User: The target is a DUF3467 domain-containing protein from Micrococcales.

Target sequence: MNARPTNVSITMPPDQVTGVHADFVSAWHTQDVFVLDFAAVVGPGRPGEGPEGQPVTQVDAQVIARVKLPPSQVFEVMKALEQQLSAWEAETGRRPQPRG

Starting minibinder: SNQVIVDNDDKDRWALVVVEIDFFDEDDDDGKPIFTNEFFFHLDANKSMVLDLDSLTSFSAGNPGLDDDTPYEVEIKIELMPQ

Folding the sequences together gives this model.
């Protein structure tokens, strides 16, 4: 049996247009997949006590989305984000905050 | 719980706090972790945050399914990178 050509169509569900808010990310991988855990702070901050007795604001966070990527997509995502940051910097005159 | 405070003493710049949690097999000491989990937090200028290392470690260990019957050691690296 001969394979048929594949046609890929992409749609955006209306309830996904707004997206989700994330405050930080966690990253890890297995042999075959990279995983990004996007987390958000839940609830208002509350008084807490630090390890030396100092007052701190305690916040809790939850994973709001776990995204799994094949390794080949990780490099493409990195390239795409770099290109978008460069364009954004040129358009706004702001500088990105690079990790290192 | 095992808590560490991180201070951003910079008066002007926010900082990226990178927490790397490395898990090692106690029986296979080749110097390579069997699993690594990283976290990336934002810390405003002239602010402090508390890292609950037990919570971060427990979350990280759950990802590959490490349990009490799997002997491992943990190494935690914390970097503060002003932006």
């Amino acid at each position: 049996m001969n394979a048929r050509p594949t046609n890929v169509s992409i749609t955006m569900p209306p309830d996904q247009v707004t997206g989700v808010h994330a405050d930080f990310v966690s990253a890890w991988h297995t042999q075959d997949v990279f995983v990004l855990d996007f987390a958000a702070v839940v609830g208002p901050g509350r008084p807490g006590e630090g390890p030396e007795g100092q007052p701190v604001t305690q916040v809790d966070a939850q994973v709001i989305a776990r995204v799994k990527l094949p390794p080949s997509q990780v490099f493409e995502v990195m390239k795409a984000l770099e290109q978008q940051l460069s364009a954004w910097e040129a358009e706004t005159g702001r500088r990105p905050q690079p990790r290192g | 719980s095992n808590q560490v405070i991180v201070d951003n003493d910079d008066k002007d710049r926010w900082a990226l706090v990178v927490v790397e949690i490395d898990f090692f097999d106690e029986d296979d000491d080749d110097g390579k972790p069997i699993f690594t989990n990283e976290f990336f937090f934002h810390l405003d200028a002239n602010k402090s945050m508390v890292l609950d290392l037990d919570s971060l470690t427990s979350f990280s260990a759950g990802n590959p399914g490490l349990d009490d019957d799997t002997p491992y050691e943990v190494e935690i690296k914390i970097e503060l990178m002003p932006q």

Model: All structures and binding changes here are a computational model's predictions, not measurements.

User: Do K11P and D44L make this binder stickier to the target?

Model: Yes, it is predicted to be stickier. Binder loop position 11 has no lasting contact as either lysine or proline. D44, also in a loop, has none either, but L44 rests against target P98. Leucine plausibly suits the nonpolar proline ring better than a charged aspartate, though this mutant cannot separate the edits. Both enter the parent sequence, the best design so far, on which each new mutant is built.

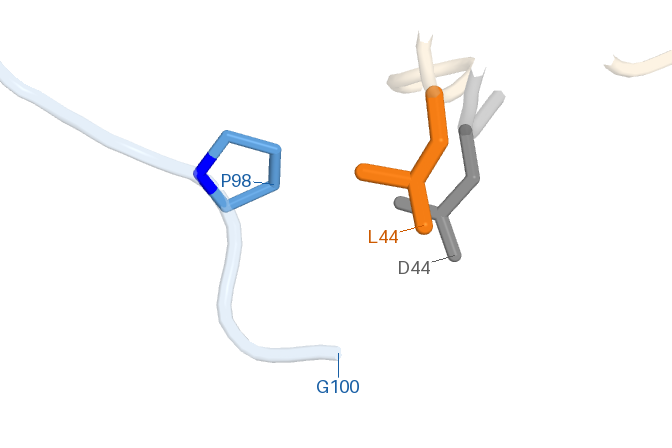
D44L, with the old side chain in gray, the new one in orange, and target P98 and G100 in blue. Only one of the repeated predictions is pictured each time, with dashes for its possible hydrogen bonds; only those that persist from model to model count as bonds in the text.

User: If the binder carried Q3R and I5L, would its binding get stronger?

Model: Yes, it is expected to get stronger. In the binder's first strand, Q3 lies against target P51. The longer R3 keeps that contact, leans on target G50 and hydrogen-bonds to the backbone of E49 and G50. Binder I5 only grazes target Q54, and L5 grazes P51 as well. Either edit could be responsible, and both are kept.

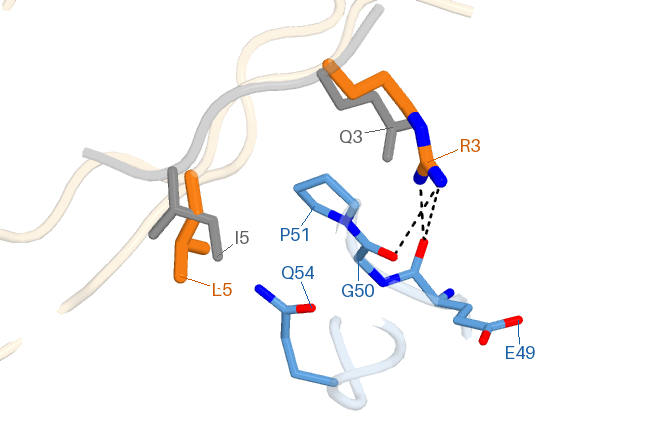
Q3R and I5L beside target E49, G50, P51 and Q54.

User: Is the mutant with L44D and T57V an upgrade or a downgrade?

Model: A predicted downgrade, so neither edit stays. Binder L44 sits against target P98 and G100, whereas aspartate only brushes G100. Position 57, in the binder's helix, has no stable contact before or after. Lost nonpolar packing at 44 is the likelier cause, although T57V may contribute.

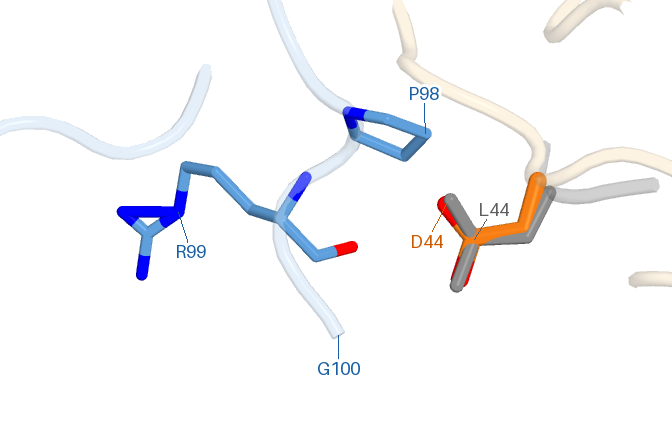
L44D beside target P98, R99 and G100.

User: In what direction, if any, would N37Q and F59E move binding?

Model: Sharply downward in the prediction. In the parent sequence, N37 on the third strand hydrogen-bonds to target S26 and lies against W28, while the helix residue F59 meets target D37 and V63. The mutant cannot be placed reliably on the target, so its contacts are unknown. Glutamate might sacrifice packing and repel target D37, but the blame cannot be divided. Both edits are dropped.

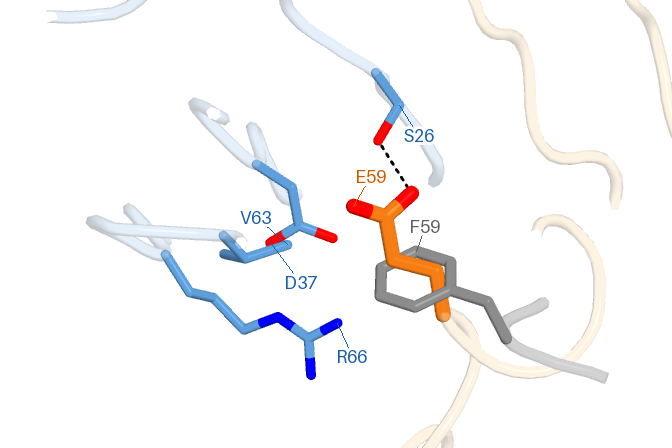
F59E with target S26, D37, V63 and R66.

User: Compared with the parent sequence, does the P64A version have improved binding?

Model: Yes, modelled binding improves, and P64A is carried forward. Neither proline nor alanine holds a contact with the target, so the contacts do not explain the gain. Alanine generally suits a helix better and might steady neighboring binder N63, which does reach the target.

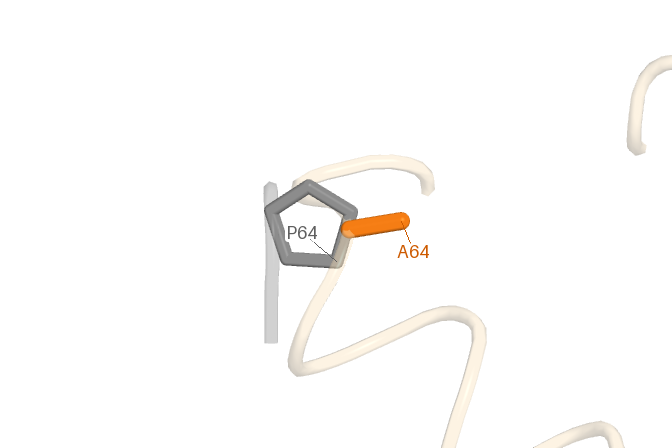
P64A, with no target residue near enough to draw.

User: Does F35W reduce the binder's affinity?

Model: Yes, predicted affinity falls steeply, and F35 stays. On the binder's third strand, F35 rests on target W28. Tryptophan still meets W28 and also reaches target T30, so no lost contact accounts for the drop. The larger ring may simply fit less well.

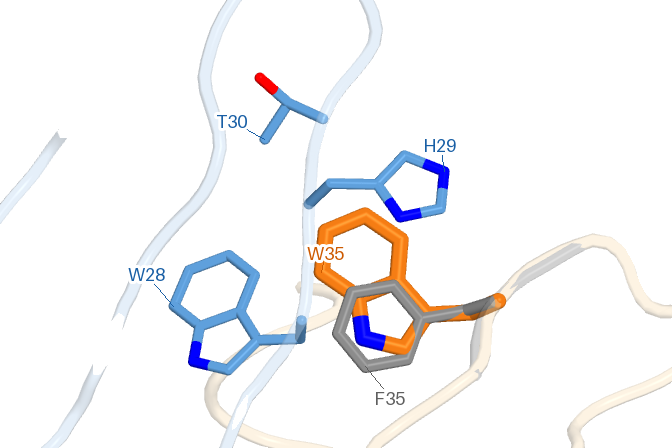
F35W beside target W28, H29 and T30.

User: Does F40Y make the binder stickier?

Model: No, it is predicted to be about equally sticky. Binder F40 pairs with target V25 through a hydrogen bond between their backbones. Y40 preserves this and adds packing against V25. The position probably works mainly through strand pairing, which an extra hydroxyl leaves alone. The parent sequence keeps F40.

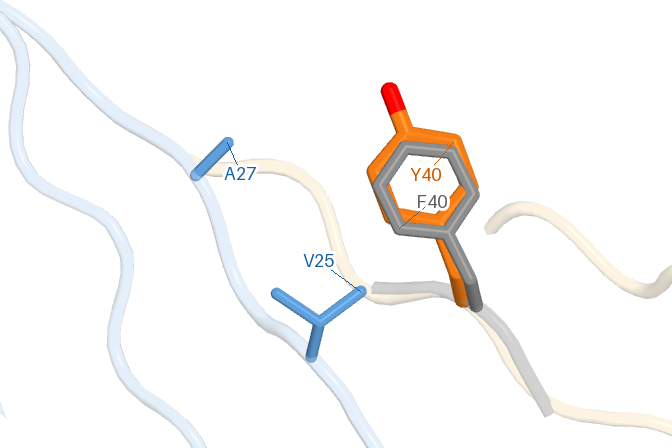
F40Y beside target V25 and A27.

User: If the binder carried F35Y, would binding get stronger?

Model: No, it is expected to weaken greatly, so the edit is discarded. Tyrosine loses the contact F35 makes with target W28 and finds no lasting replacement. Binder W14 and V50 gain contacts with target Q97 and V56, respectively, without making up the difference. As tryptophan also fares badly, the site seems intolerant of added bulk or polarity.

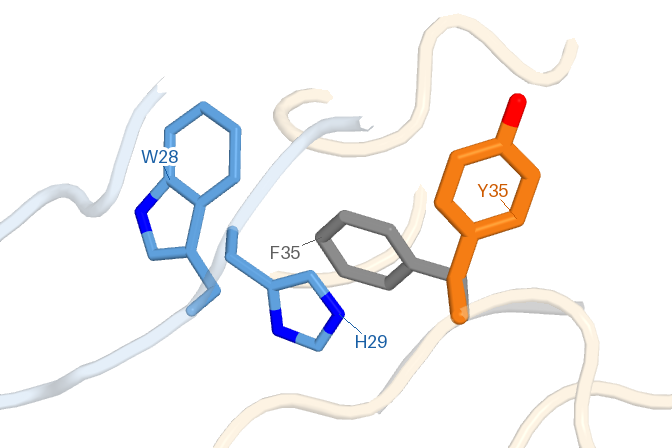
F35Y beside target W28 and H29.

User: Is the F39H mutant an upgrade or a downgrade?

Model: A predicted upgrade, and it becomes the parent sequence. Binder F39 lies against target S26, and histidine keeps that packing while adding a hydrogen bond. A polar ring plausibly suits serine better than a hydrocarbon ring does. Other binder residues adjust too: N37 trades its bond to target S26 for one to the A27 backbone, E38 loses its backbone bond to target S26, and H42 gains a bond to the backbone of target G100.

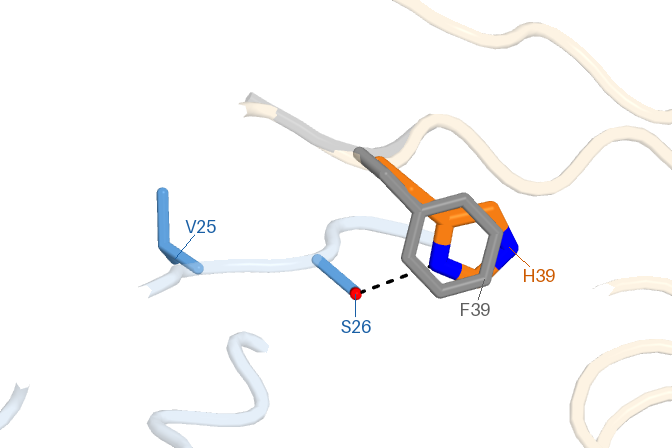
F39H beside target V25 and S26.

User: In what direction, if any, would N37Q alone move binding?

Model: Far downward, by the prediction, so N37 stays. Binder N37 hydrogen-bonds to the backbone of target A27 and touches W28. Glutamine touches target S26 and W28 but loses the bond, and a new one between binder N63 and target D37 does not compensate. The extra methylene probably puts the amide out of position. This edit may also have hurt the earlier mutant with F59E.

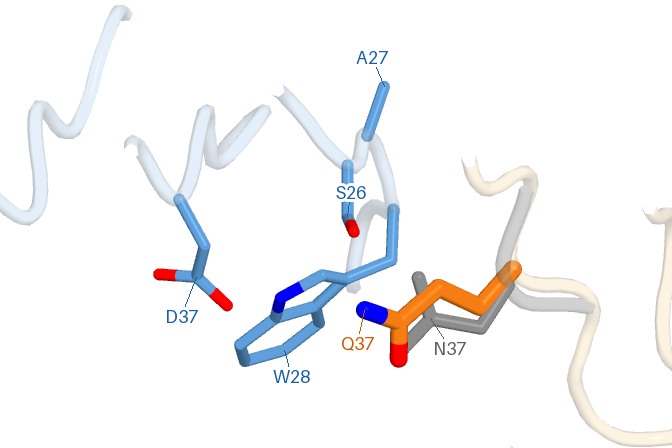
N37Q among target S26, A27, W28 and D37.

User: Against the parent sequence, does the version with R3K and H42K have improved binding?

Model: No, computed binding declines sharply, and neither edit is kept. Binder K3 still meets target P51, but lacks arginine's contact with G50 and its bond to the E49 backbone. Binder H42 rests on target P98 and bonds to the G100 backbone, whereas K42 only skims P98. Either set of losses could matter.

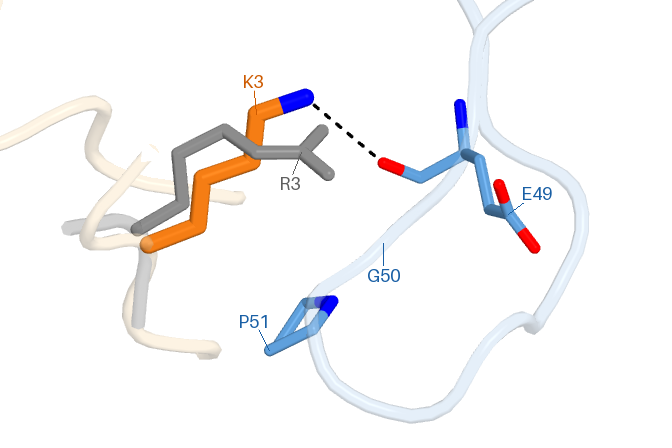
R3K beside target E49, G50 and P51.

User: Do E38T and H42Y reduce affinity?

Model: Yes, predicted affinity decreases, so both are dropped. Binder T38 retains the backbone pairing of E38 with target A27. Binder Y42 keeps target P98 and reaches F24, but gives up histidine's bond to G100. The bond from binder H39 to target S26 also disappears. The lost hydrogen bonds may outweigh the added packing, though neither edit is isolated.

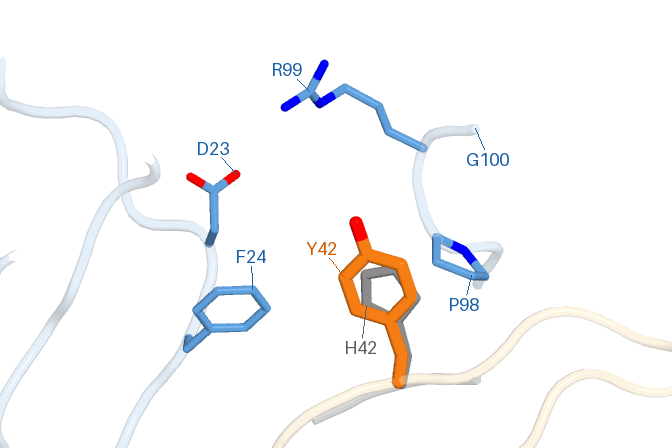
H42Y with target residues including F24, P98 and G100.

User: Does H39V make the binder stickier?

Model: No, it is modelled as less sticky, and H39 stays. Valine cannot replace histidine's hydrogen bond to target S26 and only grazes V25 and S26. Binder N37 and E38 bond to target S26 again, and binder F59 now touches it, while the bonds from N37 to target A27 and from H42 to target G100 vanish. This largely reverses the changes seen with F39H, suggesting that H39 supports a wider arrangement of hydrogen bonds.

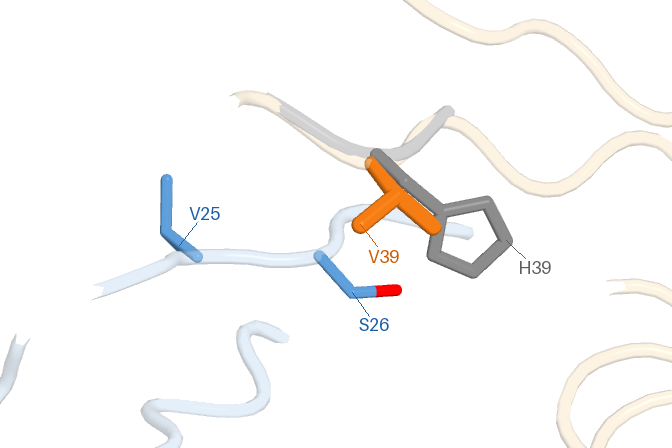
H39V beside target V25 and S26.

User: If the binder carried R3Q, would binding get stronger?

Model: No, it is expected to stay about the same, so the parent sequence keeps R3. Glutamine retains target P51 while losing the G50 contact and the E49 backbone bond, which therefore seem dispensable here. That hints that I5L mattered in the gain alongside Q3R, and H42K in the loss alongside R3K.

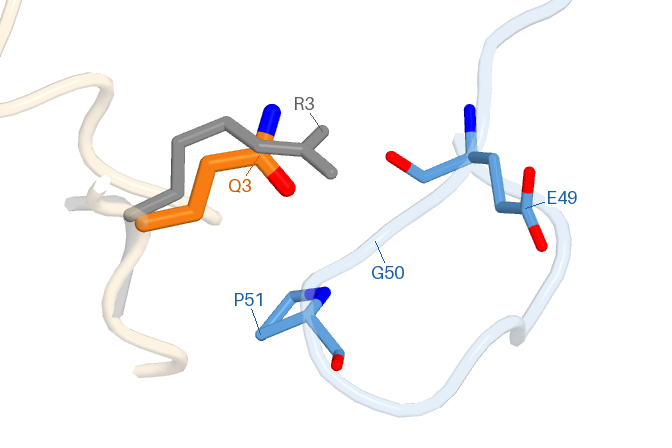
R3Q beside target E49, G50 and P51.

User: Is the mutant with H42F and V50L an upgrade or a downgrade?

Model: A large predicted downgrade, and neither edit survives. Like tyrosine, binder F42 meets target F24 and P98 without histidine's bond to G100. On the binder's fourth strand, L50 touches target P51 just as V50 does. Elsewhere, binder R3 loses target P51 and binder L44 loses target G100, while binder L5 settles against target Q54. The missing bond, crowding by the larger L50, or both could explain the result.

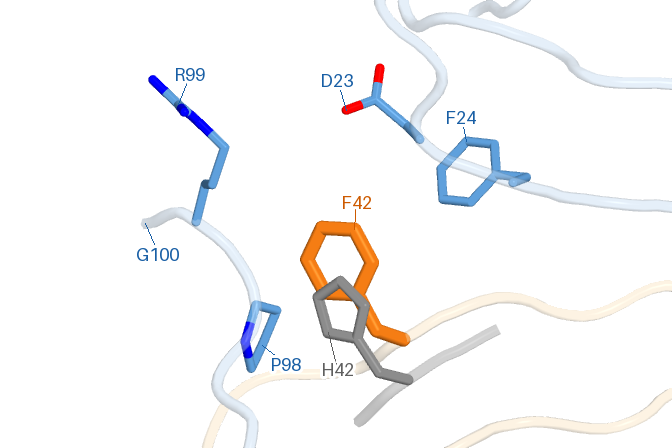
H42F with target residues including F24, P98 and G100.

User: In what direction, if any, would F35L and E38M move binding?

Model: Steeply downward in the model, so both are discarded. Where binder F35 rests on target W28, leucine only brushes W28 and H29. Binder M38 keeps the backbone pairing with target A27, but binder N37 and H42 lose their bonds to target A27 and G100. Losing the aromatic ring is a plausible cause, given how sensitive position 35 is, though E38M may share the blame.

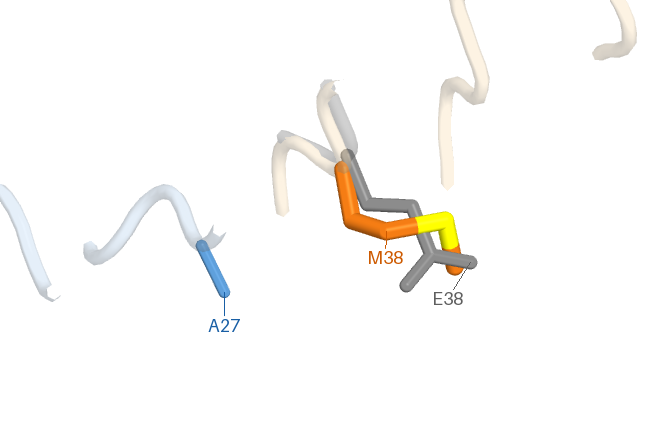
E38M beside target A27.

User: Which design comes out best overall?

Model: The one carrying Q3R, I5L, K11P, F39H, D44L and P64A. It is predicted to bind far better than the starting design, and its interface is modelled with confidence.

Final sequence: SNRVLVDNDDPDRWALVVVEIDFFDEDDDDGKPIFTNEHFFHLLANKSMVLDLDSLTSFSAGNAGLDDDTPYEVEIKIELMPQ

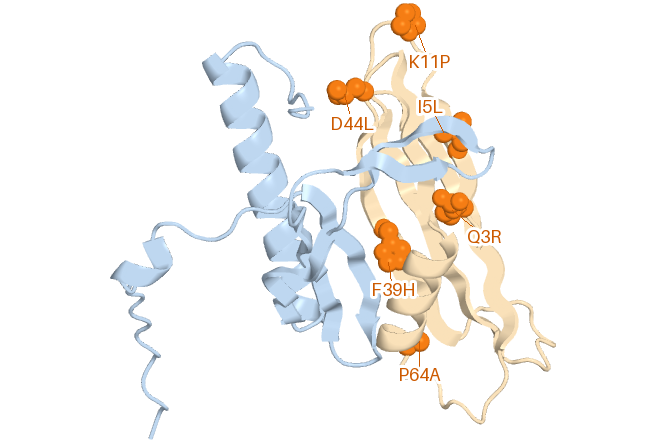
The final complex, with the target in pale blue, the binder in pale orange and the side chains that differ from the start as orange spheres.

User: What does this target want from a binder?

Model: The predictions favor a binder strand whose backbone pairs with target A27 and V25 through positions 38 and 40, with either phenylalanine or tyrosine at 40. Along that strand, they favor phenylalanine at 35 against target W28, the short amide of N37 at the target's A27 backbone, and a hydrogen-bonding histidine at 39 against target S26.

At the target's P98 and G100, they lean toward binder H42 and a nonpolar L44, although that evidence comes from paired edits. In the binder's helix, alanine is preferred to proline at 64, while F59 meets target D37 and V63, and N63 meets target W28 and R66. Binder F41 covers target F24, and binder V50 and position 3 cover target P51, with arginine or glutamine serving about equally at 3.

The predictions argue against tryptophan or tyrosine at 35, a longer amide at 37, and phenylalanine or valine at 39. With less certainty, they also disfavor leucine at 35, acidic residues at 44 or 59, and lysine, tyrosine or phenylalanine in place of H42.